# Shaping a nanobody against a TusA family sulfurtransferase

The target, a TusA family sulfurtransferase from Gammaproteobacteria: MPQKTAAEILDASGLTCPMPLLKTKLRLNAMGDGERLEVLATDAGSARDIPAYIRLSRHRLEHQECNGNQFRFVILCGGCESGETITTSC

The starting binder, a nanobody (VHH) of 116 residues: QLQLVESGGGLVQAGGSLRLSCTASGSILDAGWFRQGPGKEREFVAVIDFRYGTTYYVDSVKGRFTISRDNAKNTLYLQMNSLKSEDTAVYYCAALFAEDPNKMYWGKGTRVTVSS

Predicted complex (target, then binder):
């Protein structure tokens, strides 16, 4: 059974652009490499903006999903040098 | 009532410096500066996490602008150095408060004009 490391949840639901993205950037800057951040958002702009930011950052997008207006991202802090993100279709 | 009030805007020559202040009436979780130039959409400038102290800047201001805070005065600052004409904008303070964490609050803005 895989051991789940500490996952930090950032609930940005109800917030509009640009706050979900900015909270994500700020939280990642306070995290150590190898830690995971789970971001929850309900803003459609965030479904575009968060993946776009992560692609240009030192972090890696491991998972993305949407269900209507509910968006969830799993980000691995410090994973960017291995290349590009992993995306799940919505 | 949760409020943000900016001050410190004005007219300054290119290459000059200006310091903006933003006083908050609530417990800040995250706070930042945004700006809207003539004919442009509002854009992000800088943000600070009040708990961890980490910062993030738009690339065009890195090395020139510094965001900081004073917890005792519940105040956010933006030190703007090496100002350029493209920095001309209305600057807005924005924050998330612990008292209402799902809503972003905005100040009314302070105008900065950089003349050549």
């Amino acid at each position: 059974m895989p051991q789940k490391t500490a996952a930090e949840i950032l609930d940005a639901s109800g917030l509009t652009c640009p706050m979900p993205l900015l909270k994500t950037k700020l939280r990642l800057n306070a995290m150590g490499d190898g830690e995971r951040l789970e971001v929850l958002a309900t803003d459609a702009g965030s479904a575009r903006d968060i993946p776009a930011y992560i692609r240009l950052s030192r972090h890696r997008l491991e998972h993305q999903e949407c269900n209507g207006n509910q968006f969830r991202f799993v980000i691995l802090c410090g994973g960017c040098e291995s290349g590009e993100t992993i995306t799940t279709s919505c | 009532q949760l409020q943000l009030v900016e001050s410190g805007g004005g007219l300054v020559q290119a290459g000059g410096s200006l310091r903006l202040s933003c006083t908050a009436s609530g417990s800040i979780l995250d706070a930042g500066w945004f700006r809207q130039g003539p004919g442009k959409e509002r854009e992000f400038v800088a943000v600070i996490d009040f708990r961890y102290g980490t910062t993030y800047y738009v690339d065009s201001v890195k090395g020139r602008f510094t965001i900081s805070r004073d917890n005792a005065k519940n105040t956010l600052y933006l030190q703007m150095n090496s100002l350029k004409s493209e920095d001309t904008a209305v600057y807005y303070c924005a924050a998330l408060f612990a008292e209402d964490p799902n809503k972003m609050y905005w100040g009314k803005g302070t105008r900065v004009t950089v003349s050549s």

The site on the target is mostly helical, comprising Met19, Leu22, Lys23, Lys25, Leu26, Arg27, Asn29 and Ala30. Strands contribute Glu8 and Asp11, and loops add Ser13, Gly14, Leu15 and Pro18. Numbering runs sequentially along each chain and follows no antibody scheme.

All structures and binding effects described here are computed; none is measured. Each step alters the parent sequence, meaning the best design so far, and is compared with it.

## Step 1

What is aspartate in place of the binder's Tyr56 likely to do to binding?

Likely enhance it, and the change is kept. The starting design has no reliably predicted position on the target, whereas Asp56 forms a salt bridge with target Lys25. Pairing these opposite charges may help anchor the nanobody.

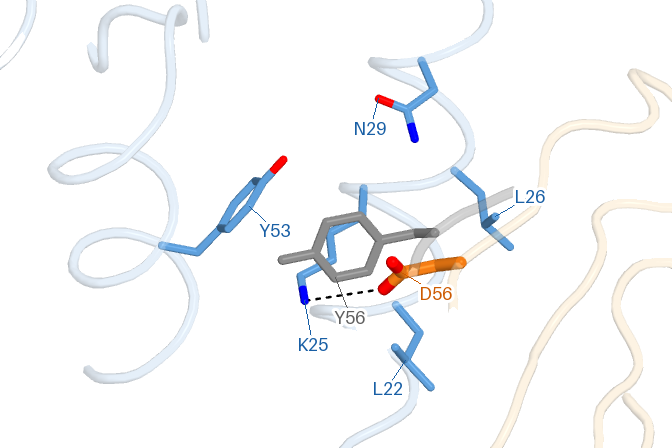
Aspartate (orange) in place of Tyr56 (gray), with target residues including Leu22, Lys25 and Leu26 in blue. Here and below, any dashes link polar atoms that lie close in one sampled model; the text goes by what most predictions agree on, which may be fewer bonds.

## Step 2

With arginine in place of Tyr52 and lysine in place of Asp56, does the binder retain less predicted affinity than the parent sequence?

Yes, far less. The parent's Tyr52 rests against target Arg27 and Ala30, and its Asp56 pairs with target Lys25, but the variant cannot be placed reliably. Both changes bring positive charge toward positive residues, so repulsion is plausible at either.

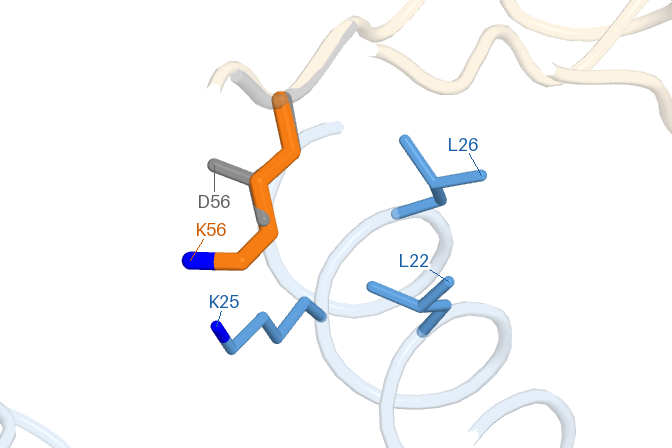
Lysine in place of Asp56, laid onto the parent's pose, with target Leu22, Lys25 and Leu26.

## Step 3

Is a binder with tyrosine in place of Val47, glutamate in place of Tyr52 and leucine in place of Asp56 predicted to be an improvement?

No, it is a large setback, with no convincing bound arrangement. Leucine cannot make the salt bridge to target Lys25, and glutamate lacks the ring that lies on target Arg27 and Ala30. Tyrosine may also crowd target Leu22 and Leu26, where Val47 fits. Any of these could contribute.

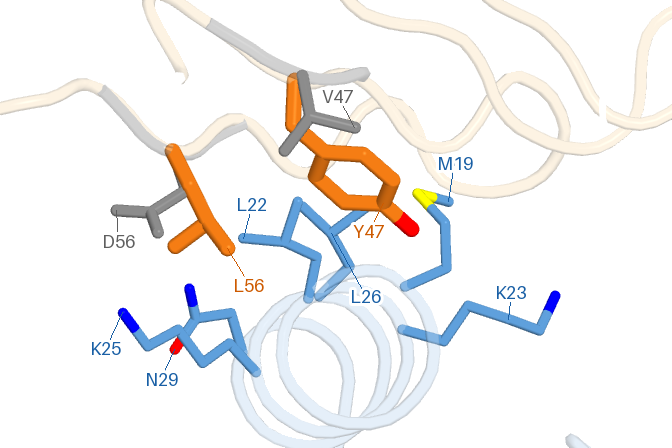
Tyrosine in place of Val47 and leucine in place of Asp56, laid onto the parent's pose, with target Leu22, Lys25 and Leu26.

## Step 4

What are serine in place of the binder's Thr54 and arginine in place of its Ala98 likely to do to binding?

Likely next to nothing, so the parent sequence stays. Ser54 keeps threonine's hydrogen bond to the backbone of target Leu26 and its contact with target Asn29, though not with Ala30. A small hydroxyl side chain seems sufficient here. Neither residue at binder position 98 touches the target consistently.

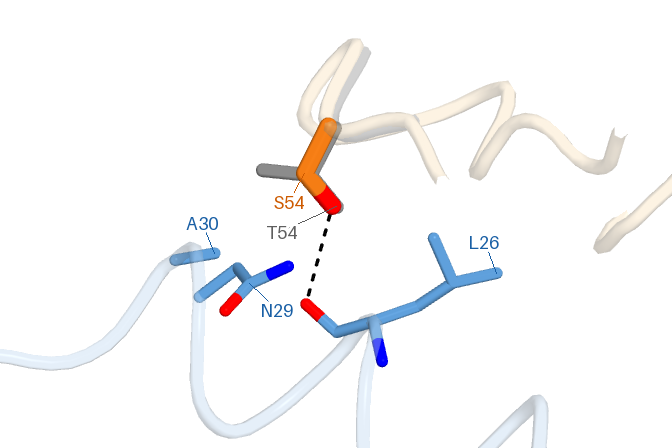
Serine in place of Thr54, with target Leu26, Asn29 and Ala30.

## Step 5

With leucine in place of Thr54, does the binder retain less predicted affinity?

Yes, much less, and its placement becomes uncertain. Leucine has no hydroxyl to bond with the backbone of target Leu26, and it is probably too bulky for threonine's spot against target Asn29 and Ala30.

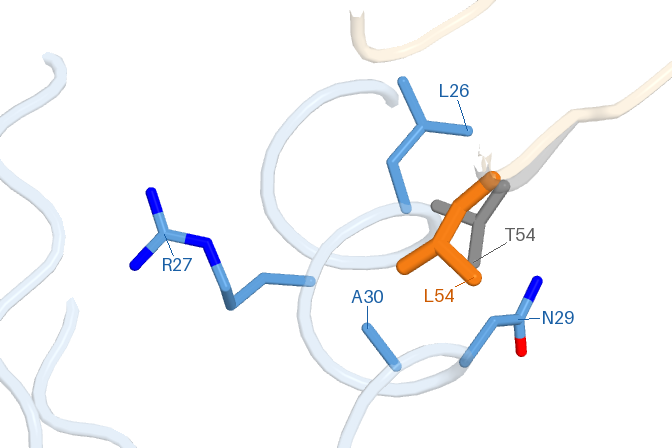
Leucine in place of Thr54, laid onto the parent's pose, with target Leu26, Asn29 and Ala30.

## Step 6

Is a binder with phenylalanine in place of Tyr52 and isoleucine in place of Leu96 predicted to improve on the parent sequence?

Yes, greatly, and both changes carry forward. Phe52 lies against target Arg27 and Ala30 just as tyrosine does. Ile96 keeps leucine's contacts with target Leu15 and Lys23, but not Met19.

Elsewhere, binder Asp49 gains a salt bridge with target Arg27, and binder Asn102 a hydrogen bond to the backbone of target Ser13. Binder Arg51 also approaches the like-charged Arg27. A better overall seating may explain the gain, but neither change can be credited alone.

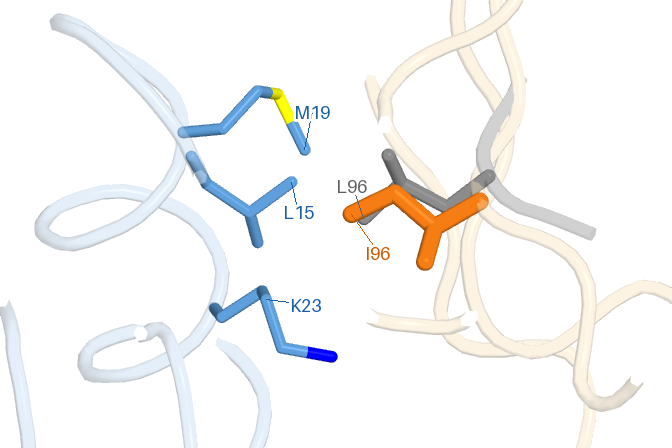
Isoleucine in place of Leu96, with target Leu15, Met19 and Lys23.

## Step 7

What is lysine in place of the binder's Val47 likely to do to binding?

Likely diminish it sharply. Val47 nestles against target Leu22 and Leu26, while the variant finds no dependable fit. A long, charged side chain presumably suits this oily patch poorly, especially with target lysines nearby.

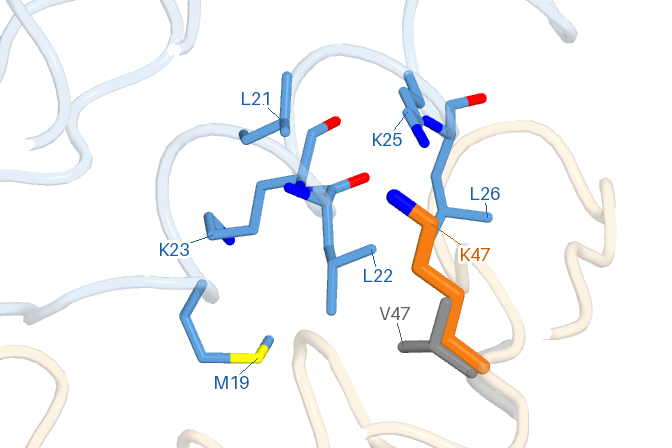
Lysine in place of Val47, laid onto the parent's pose, with target Leu22, Lys23, Lys25 and Leu26.

## Step 8

With asparagine in place of Phe52 and phenylalanine in place of Thr55, does the binder retain less predicted affinity?

Yes, it retains less. Phe52 covers target Arg27 and Ala30, whereas Asn52 only grazes Ala30. Binder Asp49 loses its salt bridge, and binder Thr54 its packing on target Asn29 and Ala30. Binder position 55 hardly meets the target in either form, so the missing ring at 52 is the likelier cause, though it is not tested alone.

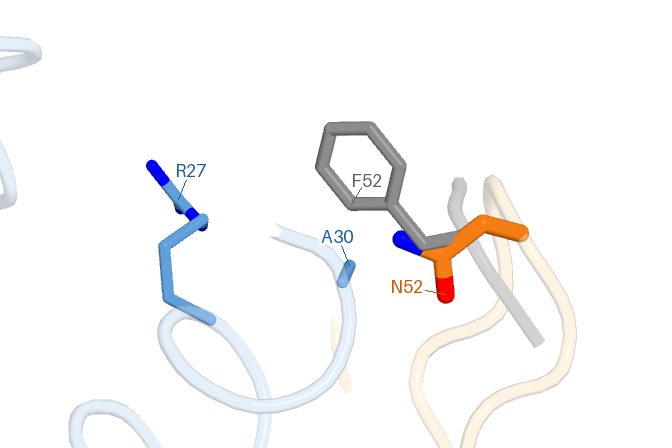
Asparagine in place of Phe52, with target Arg27 and Ala30.

## Step 9

Is a binder with tryptophan in place of Thr54 and tyrosine in place of Lys103 predicted to be an improvement?

No, it is far worse, and no trustworthy complex emerges. Lys103 only brushes target Leu15, while Thr54 sits close enough to the target helix to bond to its backbone. Forcing a large ring into that space is the more suspect change, although the effects are not separated.

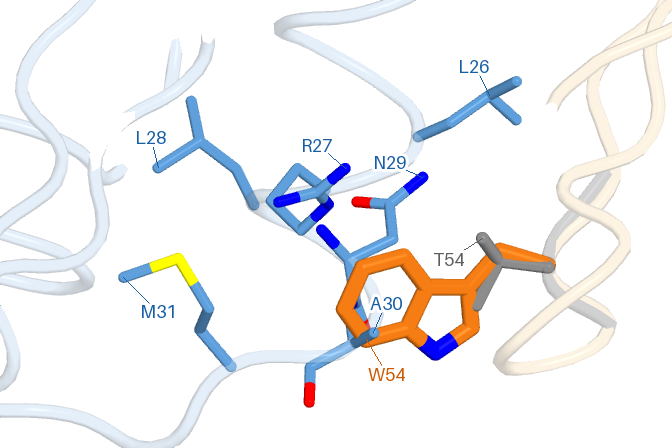
Tryptophan in place of Thr54, laid onto the parent's pose, with target Leu26, Asn29 and Ala30.

## Step 10

What is serine in place of the binder's Asp49 likely to do to binding?

Likely enhance it, and this variant becomes the parent sequence. Ser49 still touches target Leu26 but gives up the salt bridge with target Arg27, while binder Phe34 gains contact with target Met19. Holding a charge beside a leucine may cost more than the bridge repays.

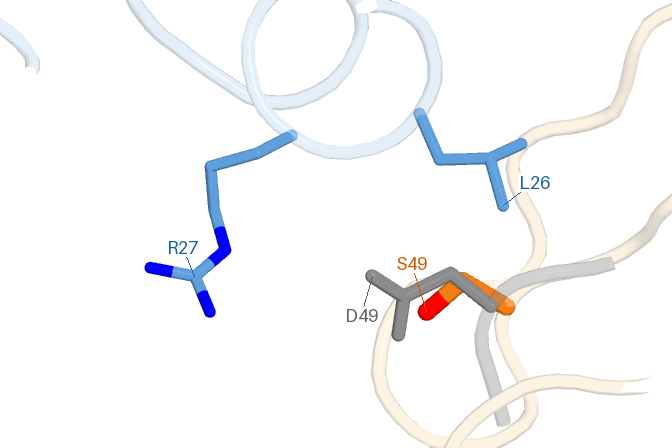
Serine in place of Asp49, with target Leu26 and Arg27.

## Step 11

With tyrosine in place of Phe52, valine in place of Ile96 and tyrosine in place of Asp100, does the binder retain less predicted affinity?

No, it holds more, and all three changes are kept. Tyr52 preserves the ring's packing and adds a hydrogen bond to target Arg27. In this parent, Ile96 meets target Leu15, Met19 and Lys23; the shorter Val96 keeps Leu15 and Met19. Binder position 100 makes no lasting contact either way.

Target Met19 trades binder Phe34 for Asp30, and binder Thr54 gains packing on target Leu26. The new hydrogen bond may help, but its share is unknown.

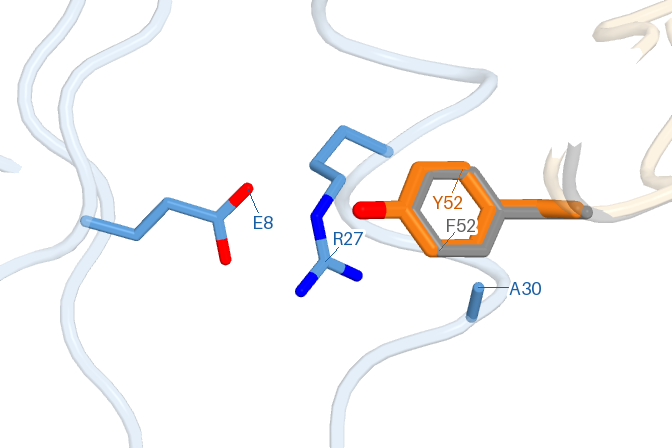
Tyrosine in place of Phe52, with target Glu8, Arg27 and Ala30.

## Step 12

Is tyrosine in place of the binder's Val96 predicted to be an improvement?

No, it is a long way backward. Tyr96 keeps valine's contacts with target Leu15 and Met19 and also reaches Lys23. However, the binder loses the Tyr52 hydrogen bond and the packing just gained by Asp30 and Thr54. The larger ring probably nudges the rest of the interface out of place.

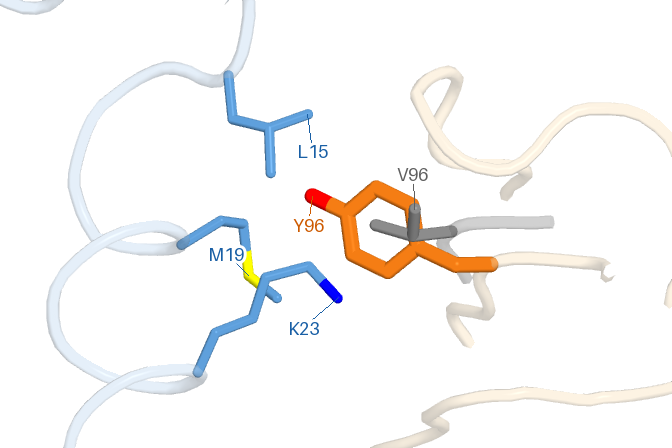
Tyrosine in place of Val96, with target Leu15, Met19 and Lys23.

## Step 13

What is arginine in place of the binder's Ser49 likely to do to binding?

Likely diminish it greatly. The nanobody docks differently: where Ser49 touches target Leu26, Arg49 lies against target Ser57 and hydrogen-bonds to the backbone of target Leu56 and Ser57. Its bulk and positive charge probably fit badly near target Arg27 at the original site.

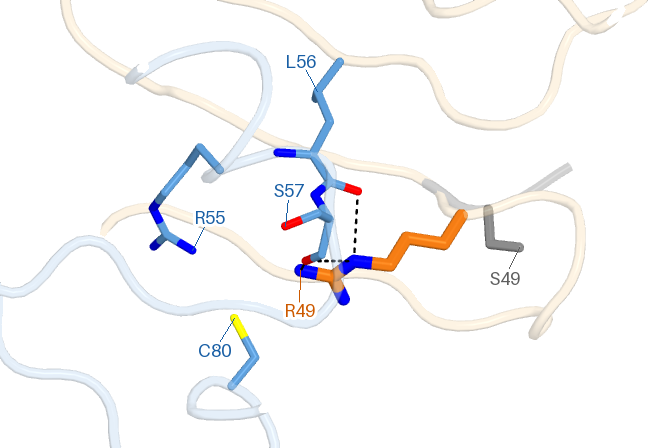
Arginine in place of Ser49, with the parent laid onto the new pose beside target Arg55, Leu56 and Ser57.

## Step 14

With isoleucine in place of Val47 and glutamine in place of Thr54, does the binder retain less predicted affinity?

Yes, far less. Ile47 adds target Met19 to valine's contacts, and Gln54 bonds to the target backbone at Asn29 instead of Leu26. Meanwhile, binder Asp30 loses its packing on target Met19 and Leu26, and binder Tyr52 its hydrogen bond. Either larger side chain could be disturbing a close fit.

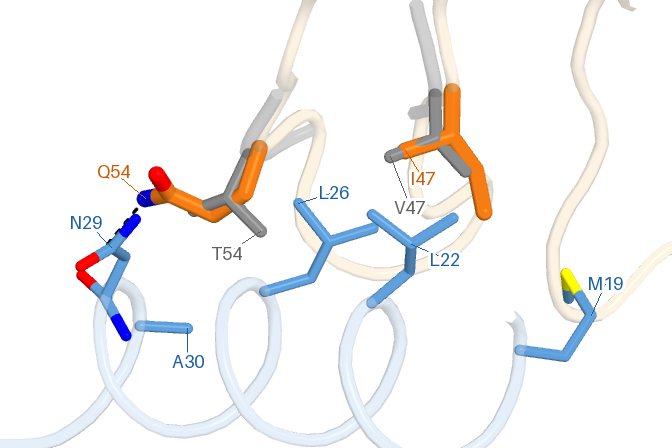
Isoleucine in place of Val47 and glutamine in place of Thr54, with target Met19, Leu22, Leu26 and Asn29.

## Step 15

Is a binder with valine in place of Ser49 and tryptophan in place of Thr55 predicted to improve on the parent sequence?

No, it falls far behind. Val49 still meets target Leu26, which Trp55 merely skims. The binder's Asp30, Val47 and Met104 gain contacts with target Lys23, Met19 and Leu15, respectively, but Asp30 and Val47 leave target Leu26, and binder Tyr52 loses its hydrogen bond. The exchange appears unfavorable, and the contacts do not reveal which change drives it.

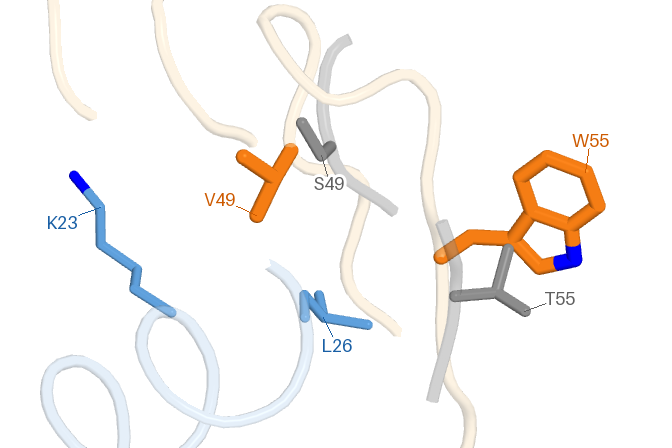
Valine in place of Ser49 and tryptophan in place of Thr55, with target Lys23 and Leu26.

## Step 16

What is histidine in place of the binder's Thr54 likely to do to binding?

Likely diminish it severely, leaving no reliable docking. Histidine can form hydrogen bonds, but its ring probably cannot match threonine's close approach to the backbone of target Leu26. Polarity alone seems insufficient here.

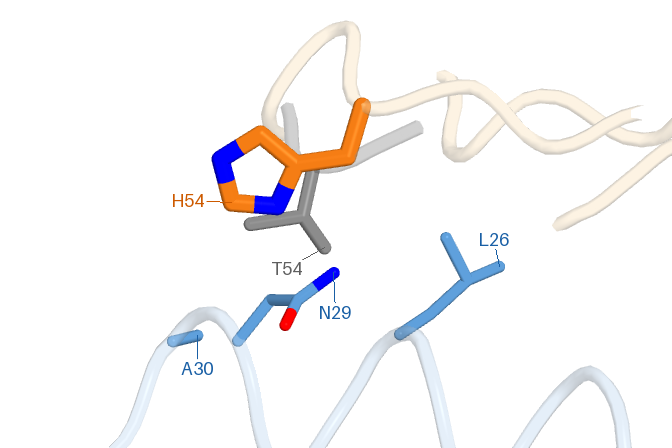
Histidine in place of Thr54, with target Leu26, Asn29 and Ala30.

## Step 17

With serine in place of Val47 and methionine in place of Asp56, does the binder retain less predicted affinity?

Yes, much less, and its position on the target is unresolved. Serine offers little hydrophobic surface to target Leu22 and Leu26, and methionine has no charge to pair with target Lys25. Either loss, or both, could be responsible.

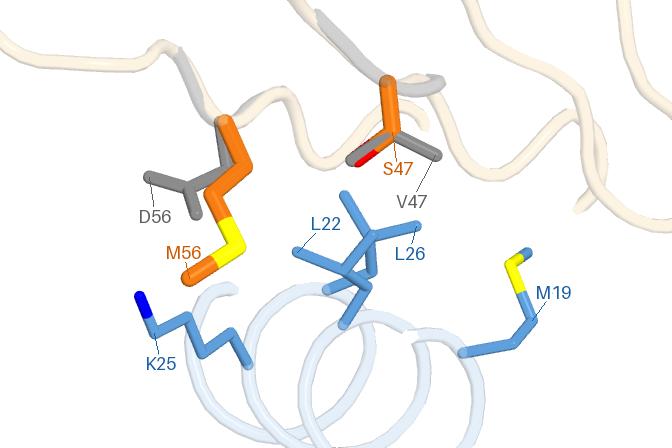
Serine in place of Val47 and methionine in place of Asp56, laid onto the parent's pose, with target Leu22, Lys25 and Leu26.

## What this target wants from a binder

The best design overall comes from step 11: QLQLVESGGGLVQAGGSLRLSCTASGSILDAGWFRQGPGKEREFVAVISFRYGTTDYVDSVKGRFTISRDNAKNTLYLQMNSLKSEDTAVYYCAAVFAEYPNKMYWGKGTRVTVSS

It is predicted to bind far better than the start, from which it differs by Ser49, Asp56, Val96 and Tyr100.

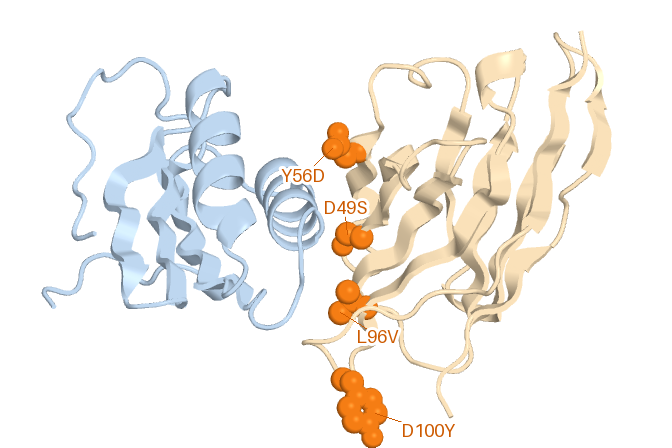
The final complex, with the target pale blue, the binder pale orange and side chains that differ from the start as orange spheres.

The predictions favor a binder that covers the target's hydrophobic patch. Binder Val47 sits on target Leu22 and Leu26, and binder Val96 on target Leu15 and Met19. The binder's Phe34, Phe44 and Met104, never varied, meet target Pro18, Leu22 and Met19, respectively.

Around that patch, they favor an acidic residue at binder position 56 for target Lys25, a small hydroxyl side chain at 54 for the backbone of target Leu26, and small, neutral serine at 49. Position 52 does best with an aromatic ring against target Arg27 and Ala30. Two unvaried binder residues add polar links: Asp30 to target Lys23, and Asn102 to the backbone of target Ser13. Binder Tyr100 has no demonstrated role.

The predictions disfavor positive charge at binder positions 47 and 49, and probably at 52 or 56, as well as bulky side chains at 54 and 96. On this surface, they tend to reward a compact fit that preserves neighboring contacts over a larger side chain that reaches farther.